Side-chain edits to a minibinder against a PAS fold-4 domain

The site on this PAS fold-4 domain-containing protein from Geovibrionaceae posed a problem of mixed chemistry. Methionines and aromatic rings lay among charged residues, so a partner had to cover nonpolar surface while accommodating the charges nearby. The starting design was a 73-residue minibinder that met the site with two helices. All structures and outcomes described here were computed, with each modelled complex judged at its interface, and none was measured.

Target sequence: MENKNTKTEEQVLEAFHMMWDEYPSPVMLLSRRHDIITVNKAANTMGIPKGIKCHELTPGVSHAKYCRAAEALKTKTATRAVCKLETTEQVIDSYWIPVHEGGGYLLHFGNDITEYADDSLFA

Starting binder sequence: MSESEDMLRREEEEERELIDLFASFFRQAAKLFRSDGAGSSPRTRHFQQLMKRAFRQFLENLRRRRRLRLRRH

Co-folded model of the target and the binder:
Amino acid sequence: MENKNTKTEEQVLEAFHMMWDEYPSPVMLLSRRHDIITVNKAANTMGIPKGIKCHELTPGVSHAKYCRAAEALKTKTATRAVCKLETTEQVIDSYWIPVHEGGGYLLHFGNDITEYADDSLFA
Amino acid sequence: MSESEDMLRREEEEERELIDLFASFFRQAAKLFRSDGAGSSPRTRHFQQLMKRAFRQFLENLRRRRRLRLRRH
Repeated sequence: MENKNTKTEEQVLEAFHMMWDEYPSPVMLLSRRHDIITVNKAANTMGIPKGIKCHELTPGVSHAKYCRAAEALKTKTATRAVCKLETTEQVIDSYWIPVHEGGGYLLHFGNDITEYADDSLFA
Repeated sequence: MSESEDMLRREEEEERELIDLFASFFRQAAKLFRSDGAGSSPRTRHFQQLMKRAFRQFLENLRRRRRLRLRRH
């Protein structure tokens, strides 16, 4: 296993859409600078814009408390965080998954797991 | 004729690059399953279903890409 070839942005974009366009929840591809490079169909339908920073989607939310994107980029290993939103009682299972070593791209999505968390936490 | 063979070879290499990116993602996701423990929480089962859907979608799109490639030739 020698050095891996760096993939082009175009290759990463094509793979992203092949995997995630039909996924029913929003999925985003982020740069190492946390810019939203592209989104799947669900995210597009919800109006999640390209070309802004990910934290700009939720102004006023403490980005540092919930975001594991920098850790995923630094370690080159997927990170995961679960957050309970007190105002809505939602439990969100968030993921940051590096897309191939050396490219600096990051797959980011969150799944609402409230139904499952209620079963596992307080049954 | 030779140009046609070069075009097909290039497209096969592009397909291989897409498969490499998919495999890399799958390996990263599999590590998360192991760190979440063998007990398979509801959130882990949910994530596994998402991975199955992503895998099926990738295969279908790969087949579609191959069909379009063949129609051009």

The first step put glutamine in place of Arg53, in the binder's second helix, and predicted binding was unchanged. Arginine had rested against the target's Pro24, whereas glutamine lay against neighbouring Tyr23. The positive charge appeared dispensable here, but the starting design remained the best so far.

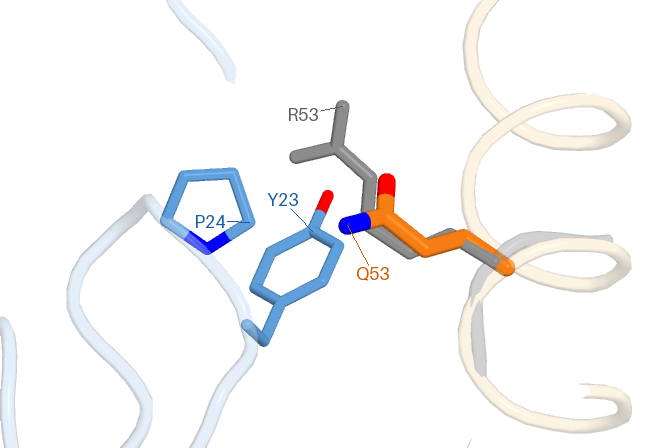
Glutamine in place of Arg53 near target Tyr23 and Pro24, with the old side chain gray, the new one orange and target residues blue. Throughout, dashed lines are the polar contacts of just the one model drawn; only those that persist from model to model count as bonds in the text.

Isoleucine in place of both Phe25 and Leu32 in the first helix, with arginine in place of Pro42 in the second, was predicted to be tolerated. Ile25 kept the target's Ile97 and Leu107 but no longer reached Met19 or Trp20. Ile32 added a contact with target Arg80, and Arg42 met Tyr116 as proline had. Gains and losses may have cancelled, and the edits were not retained.

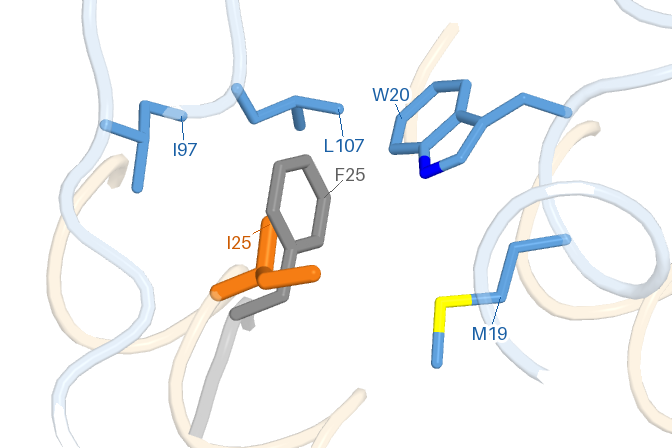
Isoleucine in place of Phe25, with target Met19, Trp20, Ile97 and Leu107.

The next step placed asparagine at Glu17 and isoleucine at both Leu21 and Phe33, all in the first helix, and the modelled interface improved. Asn17 replaced a salt bridge to the target's Lys7 with a hydrogen bond. Ile21 stayed against target Lys7, Gln11, Val12 and Ala15 but left His100, while position 33 had no persistent partner before or after. These contacts did not explain the gain. All three edits were carried forward.

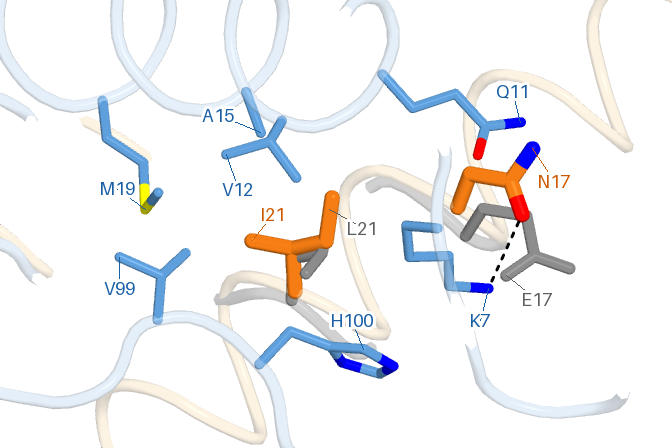
Isoleucine in place of Leu21 and asparagine in place of Glu17, with target Lys7, Gln11, Val12 and Ala15.

With tryptophan in place of Ser24, histidine in place of Asp36 and isoleucine in place of Arg43, the design was less likely to bind than the best so far, by the model. Trp24 lay along the target's Val99–Glu101 loop but gave up serine's hydrogen bond to the Val99 backbone. His36 reduced a salt bridge with target Arg80 to a hydrogen bond and packing. Ile43 traded a salt bridge with target Asp93 for nonpolar contacts with Ile113, Tyr116 and Leu121. The added packing may not have repaid the lost polar pairings, and the set was dropped.

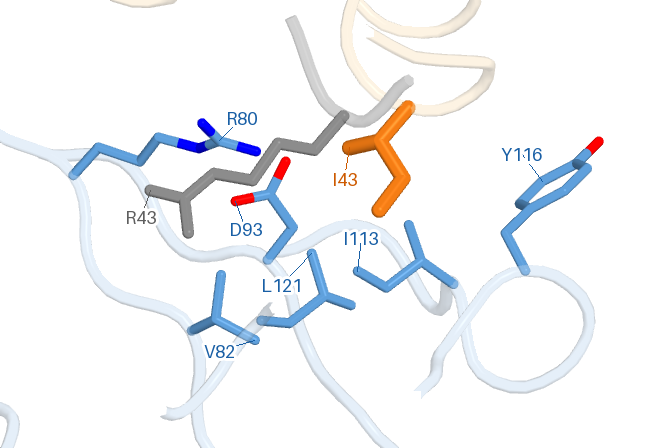
Isoleucine in place of Arg43, with target Arg80, Asp93, Ile113, Tyr116 and Leu121.

Glutamine in place of Glu13, threonine in place of Ser24 and arginine in place of Gln57 were together predicted to be advantageous. Thr24 packed against the target's Val99 and His100, where serine had offered a backbone hydrogen bond. Arg57, in the second helix, remained beside target Glu22, a plausible charge match although no salt bridge appeared. Position 13 made no lasting contact. The three were kept, with no way to divide the credit.

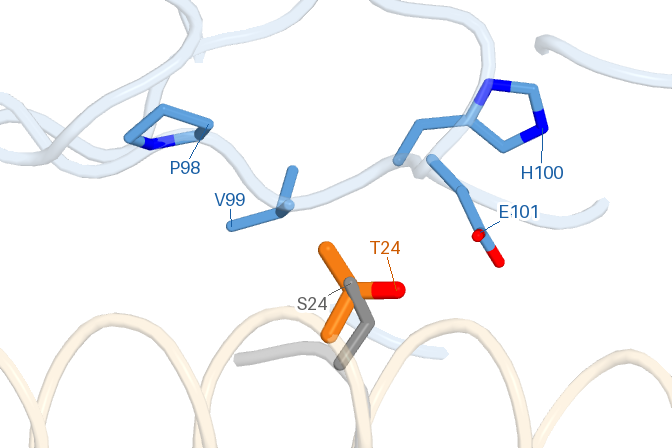
Threonine in place of Ser24, with target Pro98, Val99, His100 and Glu101.

Glycine in place of Gln28, alone in the first helix, gave a design expected to be a stronger binder. Glutamine had hydrogen-bonded to the target backbone at Lys76 and Ala78 and touched Thr77, Ile97 and Pro98. Glycine only grazed Ala78 and Ile97, but the binder's Ile21 now reached target Glu101 and Phe25 reached Ala15. Removing the side chain may have let the helix settle more favourably, despite glycine's usual cost to helix stability. This became the best design so far.

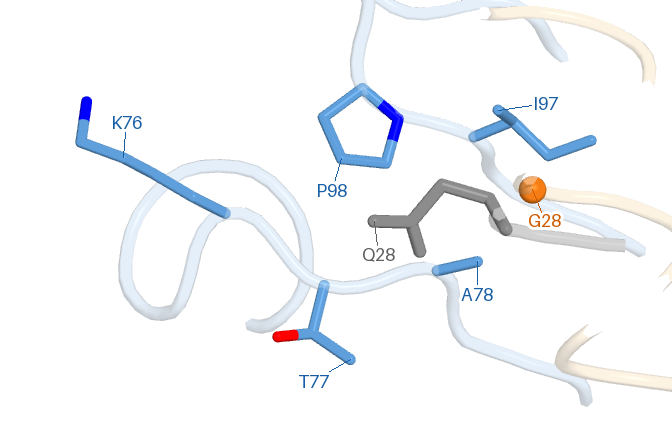
Glycine in place of Gln28, with target Lys76, Thr77, Ala78, Ile97 and Pro98.

Arginine in place of Leu18, also in the first helix, reduced predicted binding sharply. Leucine had fitted against Gln11, Glu14 and Ala15 on a target helix. Arginine formed a salt bridge with Glu14 and touched Met18, but lost Gln11 and Ala15. Compact nonpolar packing seemed to matter more here than an ion pair, and leucine stayed.

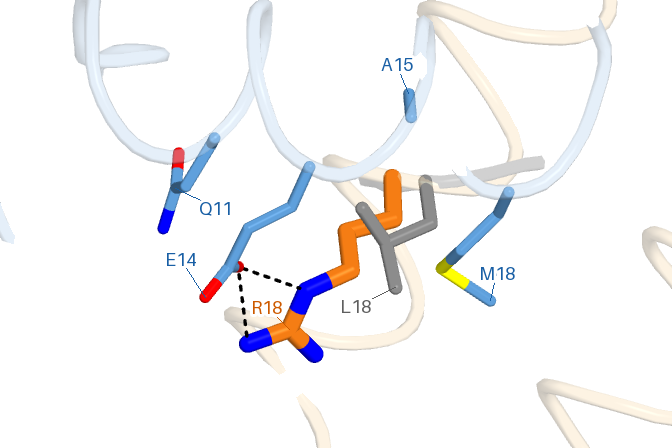
Arginine in place of Leu18, with target Gln11, Glu14, Ala15 and Met18.

The modelled interface deteriorated with tyrosine in place of Thr24, leucine in place of Phe26 and lysine in place of Phe47. Tyr24 preserved threonine's loop contacts, which by now included a hydrogen bond to target Glu101, and Leu26 lost only a faint contact with Met19. In the second helix, Lys47 gave up packing on the target's Tyr95 and Phe109. It bonded to Asp93 and Tyr95 but sat near the like charge of Arg80. Losing the aromatic packing was a plausible cause, and none of the edits was kept.

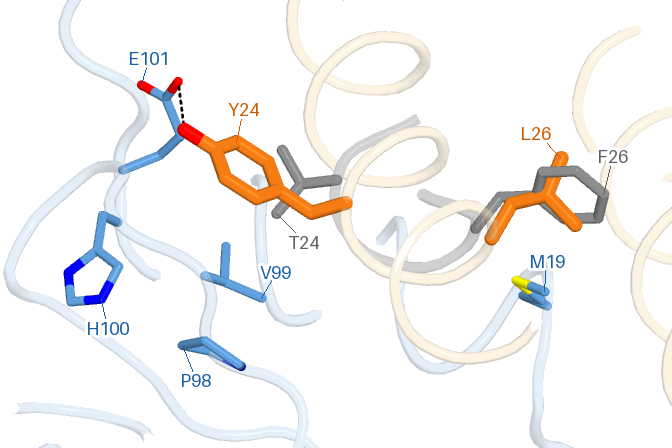
Tyrosine in place of Thr24 and leucine in place of Phe26, with target Met19 and Pro98 to Glu101.

Arginine in place of Lys31, tyrosine in place of Phe47 and methionine in place of Arg65 were predicted to be damaging as a group. Tyr47 hydrogen-bonded to the target's Asp93 and lay against Asn111 and Ile113 instead of Tyr95 and Phe109, as though its hydroxyl had drawn the ring away. Met65 could not keep the salt bridge with target Glu14, and Arg31 loosened a contact with Thr77. Several losses could have contributed, and the set was discarded.

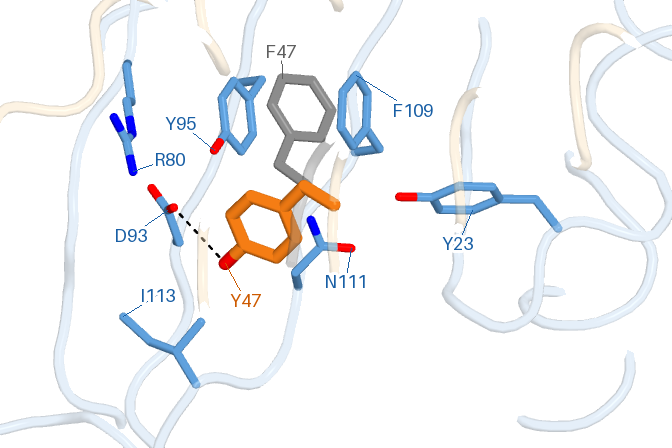
Tyrosine in place of Phe47, with target Asp93, Tyr95, Phe109, Asn111 and Ile113.

Another step combined isoleucine in place of Thr24 with arginine in place of both Lys31 and Leu68, leaving predicted binding essentially unchanged. Ile24, branched near the backbone like threonine, still packed on the target's Val99 and Glu101, without the hydrogen bond or the His100 contact. Arg31 again only brushed target Thr77, and position 68 stayed clear of the interface. The hydrogen bond therefore seemed inessential. The best design so far stood.

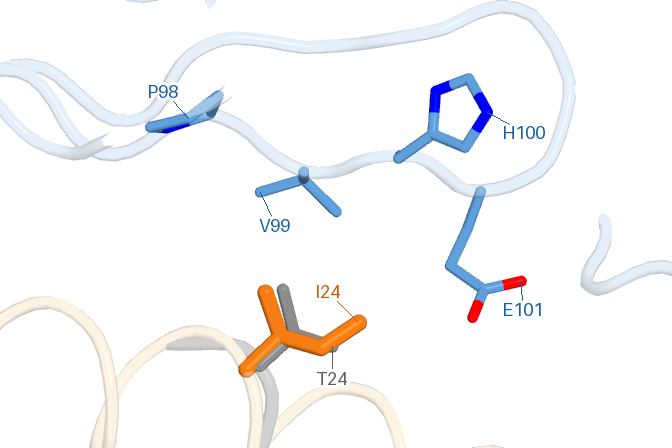
Isoleucine in place of Thr24, with target Pro98, Val99, His100 and Glu101.

Methionine in place of Phe25, with glutamine in place of Leu32, made the design more likely to bind, by the model. Met25 held the target's Ala15, Phe16, Met19, Trp20 and Leu107, releasing only Val99. Gln32 kept target Ala78 and Tyr95 but left Thr79 and Arg80. Nearby, the binder's Phe26 gained packing on target Met19, and Ala29 on Phe109. A flexible chain may have filled this hydrophobic patch while letting its neighbours approach, although neither edit was tested alone. Both were carried forward.

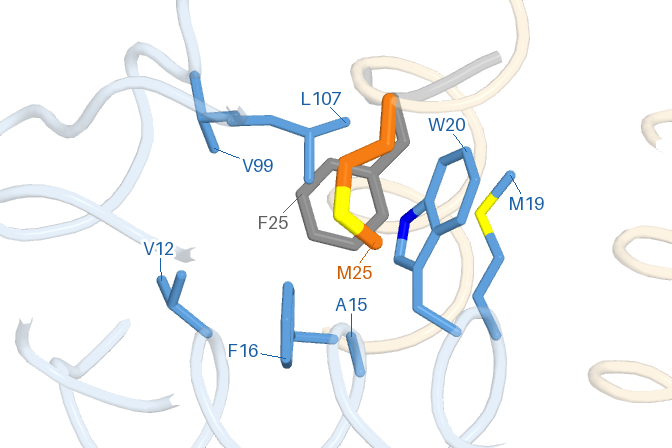
Methionine in place of Phe25, with target Ala15, Phe16, Met19, Trp20 and Leu107.

Glutamate in place of Leu18 and glycine in place of Arg53 were predicted to be severely damaging. The model could not place the binder with confidence, so new contacts could not be assessed. Glutamate would have brought a negative charge beside the target's Glu14, and glycine may have weakened the second helix, where arginine had only skimmed target Glu22 and Pro24. Both edits were rejected.

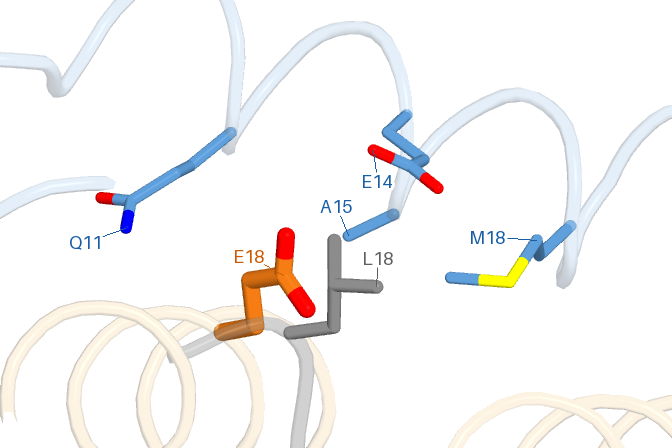
Glutamate in place of Leu18, with target Gln11, Glu14, Ala15 and Met18.

Asparagine in place of Gln13 was predicted to be tolerated. The shorter amide lost a marginal contact with the target's Asn5, consistent with a peripheral role for this part of the first helix. Glutamine was retained.

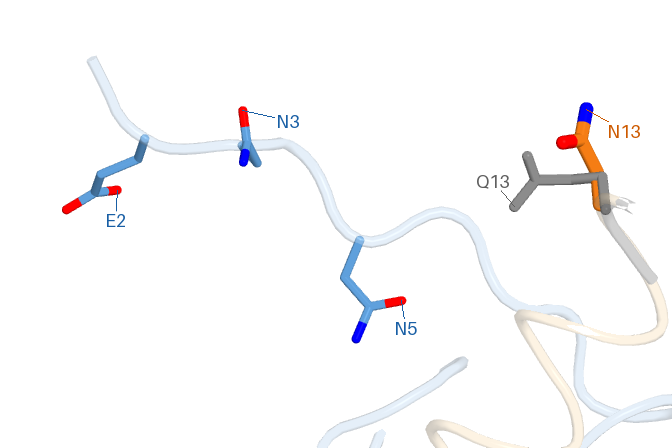
Asparagine in place of Gln13, with target Glu2, Asn3 and Asn5.

With histidine in place of Thr24 as the only edit, the design was expected to be a much weaker binder. Histidine touched the target's Val99 and His100 but lost Glu101. The binder's Ile21 also left Glu101, Met25 left Phe16 and Ala29 left Phe109. Since isoleucine had been tolerated without a hydrogen bond, the likelier explanation was a ring that fitted the loop poorly and shifted the helix. Threonine stayed.

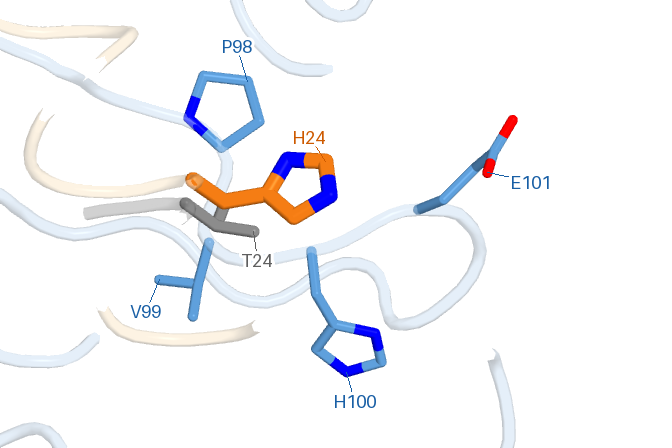
Histidine in place of Thr24, with target Pro98, Val99, His100 and Glu101.

Predicted binding was greatly reduced by valine in place of Phe22, leucine in place of Thr24 and glutamine in place of Leu50. Val22 still touched the target's Met19 and added Ala15, but the binder's Met25 lost both. Leu24 lost target Val99 and the hydrogen bond to Glu101, while Gln50 brought a polar group to leucine's place against Tyr23 and Pro24. The hydrophobic centre appeared disturbed, though no single edit could be blamed, and all were dropped.

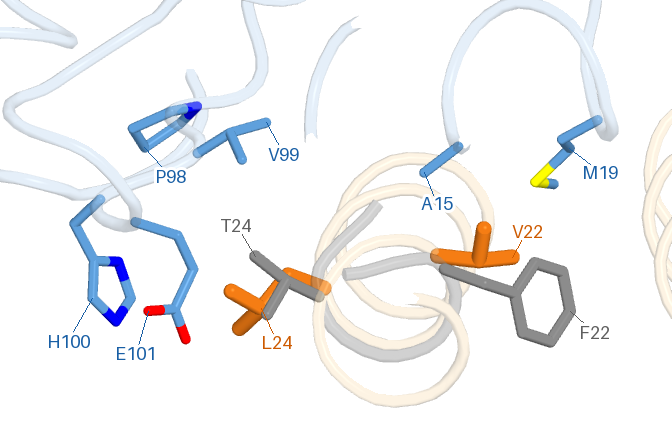
Leucine in place of Thr24 and valine in place of Phe22, with target Ala15, Met19 and Pro98 to Glu101.

Histidine in place of Arg53 and phenylalanine in place of Asn61, both in the second helix, caused the modelled interface to deteriorate markedly. His53 made no stable contact. Phe61 still lay against the target's Met18 but could not reproduce asparagine's hydrogen bond to its backbone, and the binder's Phe58 lost target Met19. Given the earlier tolerance of glutamine at position 53, the edit at 61 was the likelier cause. Neither was adopted.

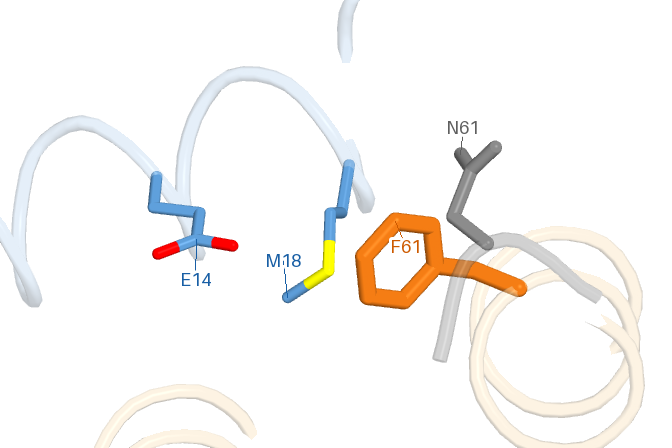
Phenylalanine in place of Asn61, with target Glu14 and Met18.

The best design overall was the one obtained on adding Met25 and Gln32, and it also carried Gln13, Asn17, Ile21, Thr24, Gly28, Ile33 and Arg57. Its interface was modelled with confidence, and its predicted binding was far better than that of the starting design.

Final binder sequence: MSESEDMLRREEQEERNLIDIFATMFRGAAKQIRSDGAGSSPRTRHFQQLMKRAFRRFLENLRRRRRLRLRRH

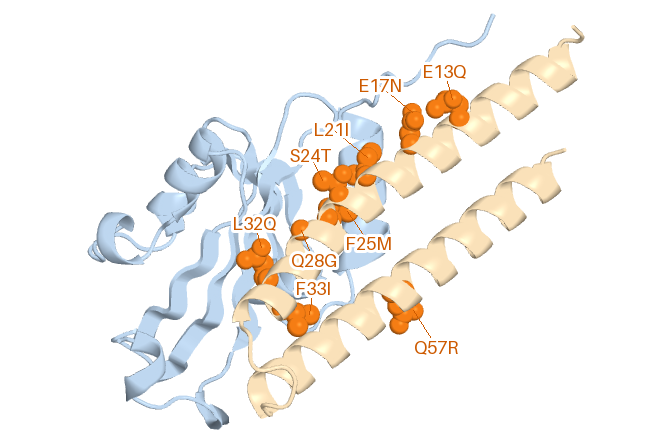
The final complex, with the target pale blue, the binder pale orange and side chains that differ from the start as orange spheres.

For this target, the predictions favoured a nonpolar centre: binder Leu18 and Ile21 against the target helix around Ala15, Phe22 and Phe58 on Met19, Met25 among Phe16, Met19, Trp20 and Leu107, and Phe47 on Tyr95 and Phe109. They favoured a compact, branched side chain such as threonine at binder position 24, beside the target's Val99–Glu101 loop, and glycine over glutamine at 28. Around that centre, they supported keeping binder Asp36 paired with target Arg80, Arg65 with Glu14 and Asn61 with the Met18 backbone, although these were only altered alongside other edits. The clearest things to avoid were charge at binder position 18 and a ring at 24, with less certain evidence against polar groups at 47 and a bulky aromatic at 61.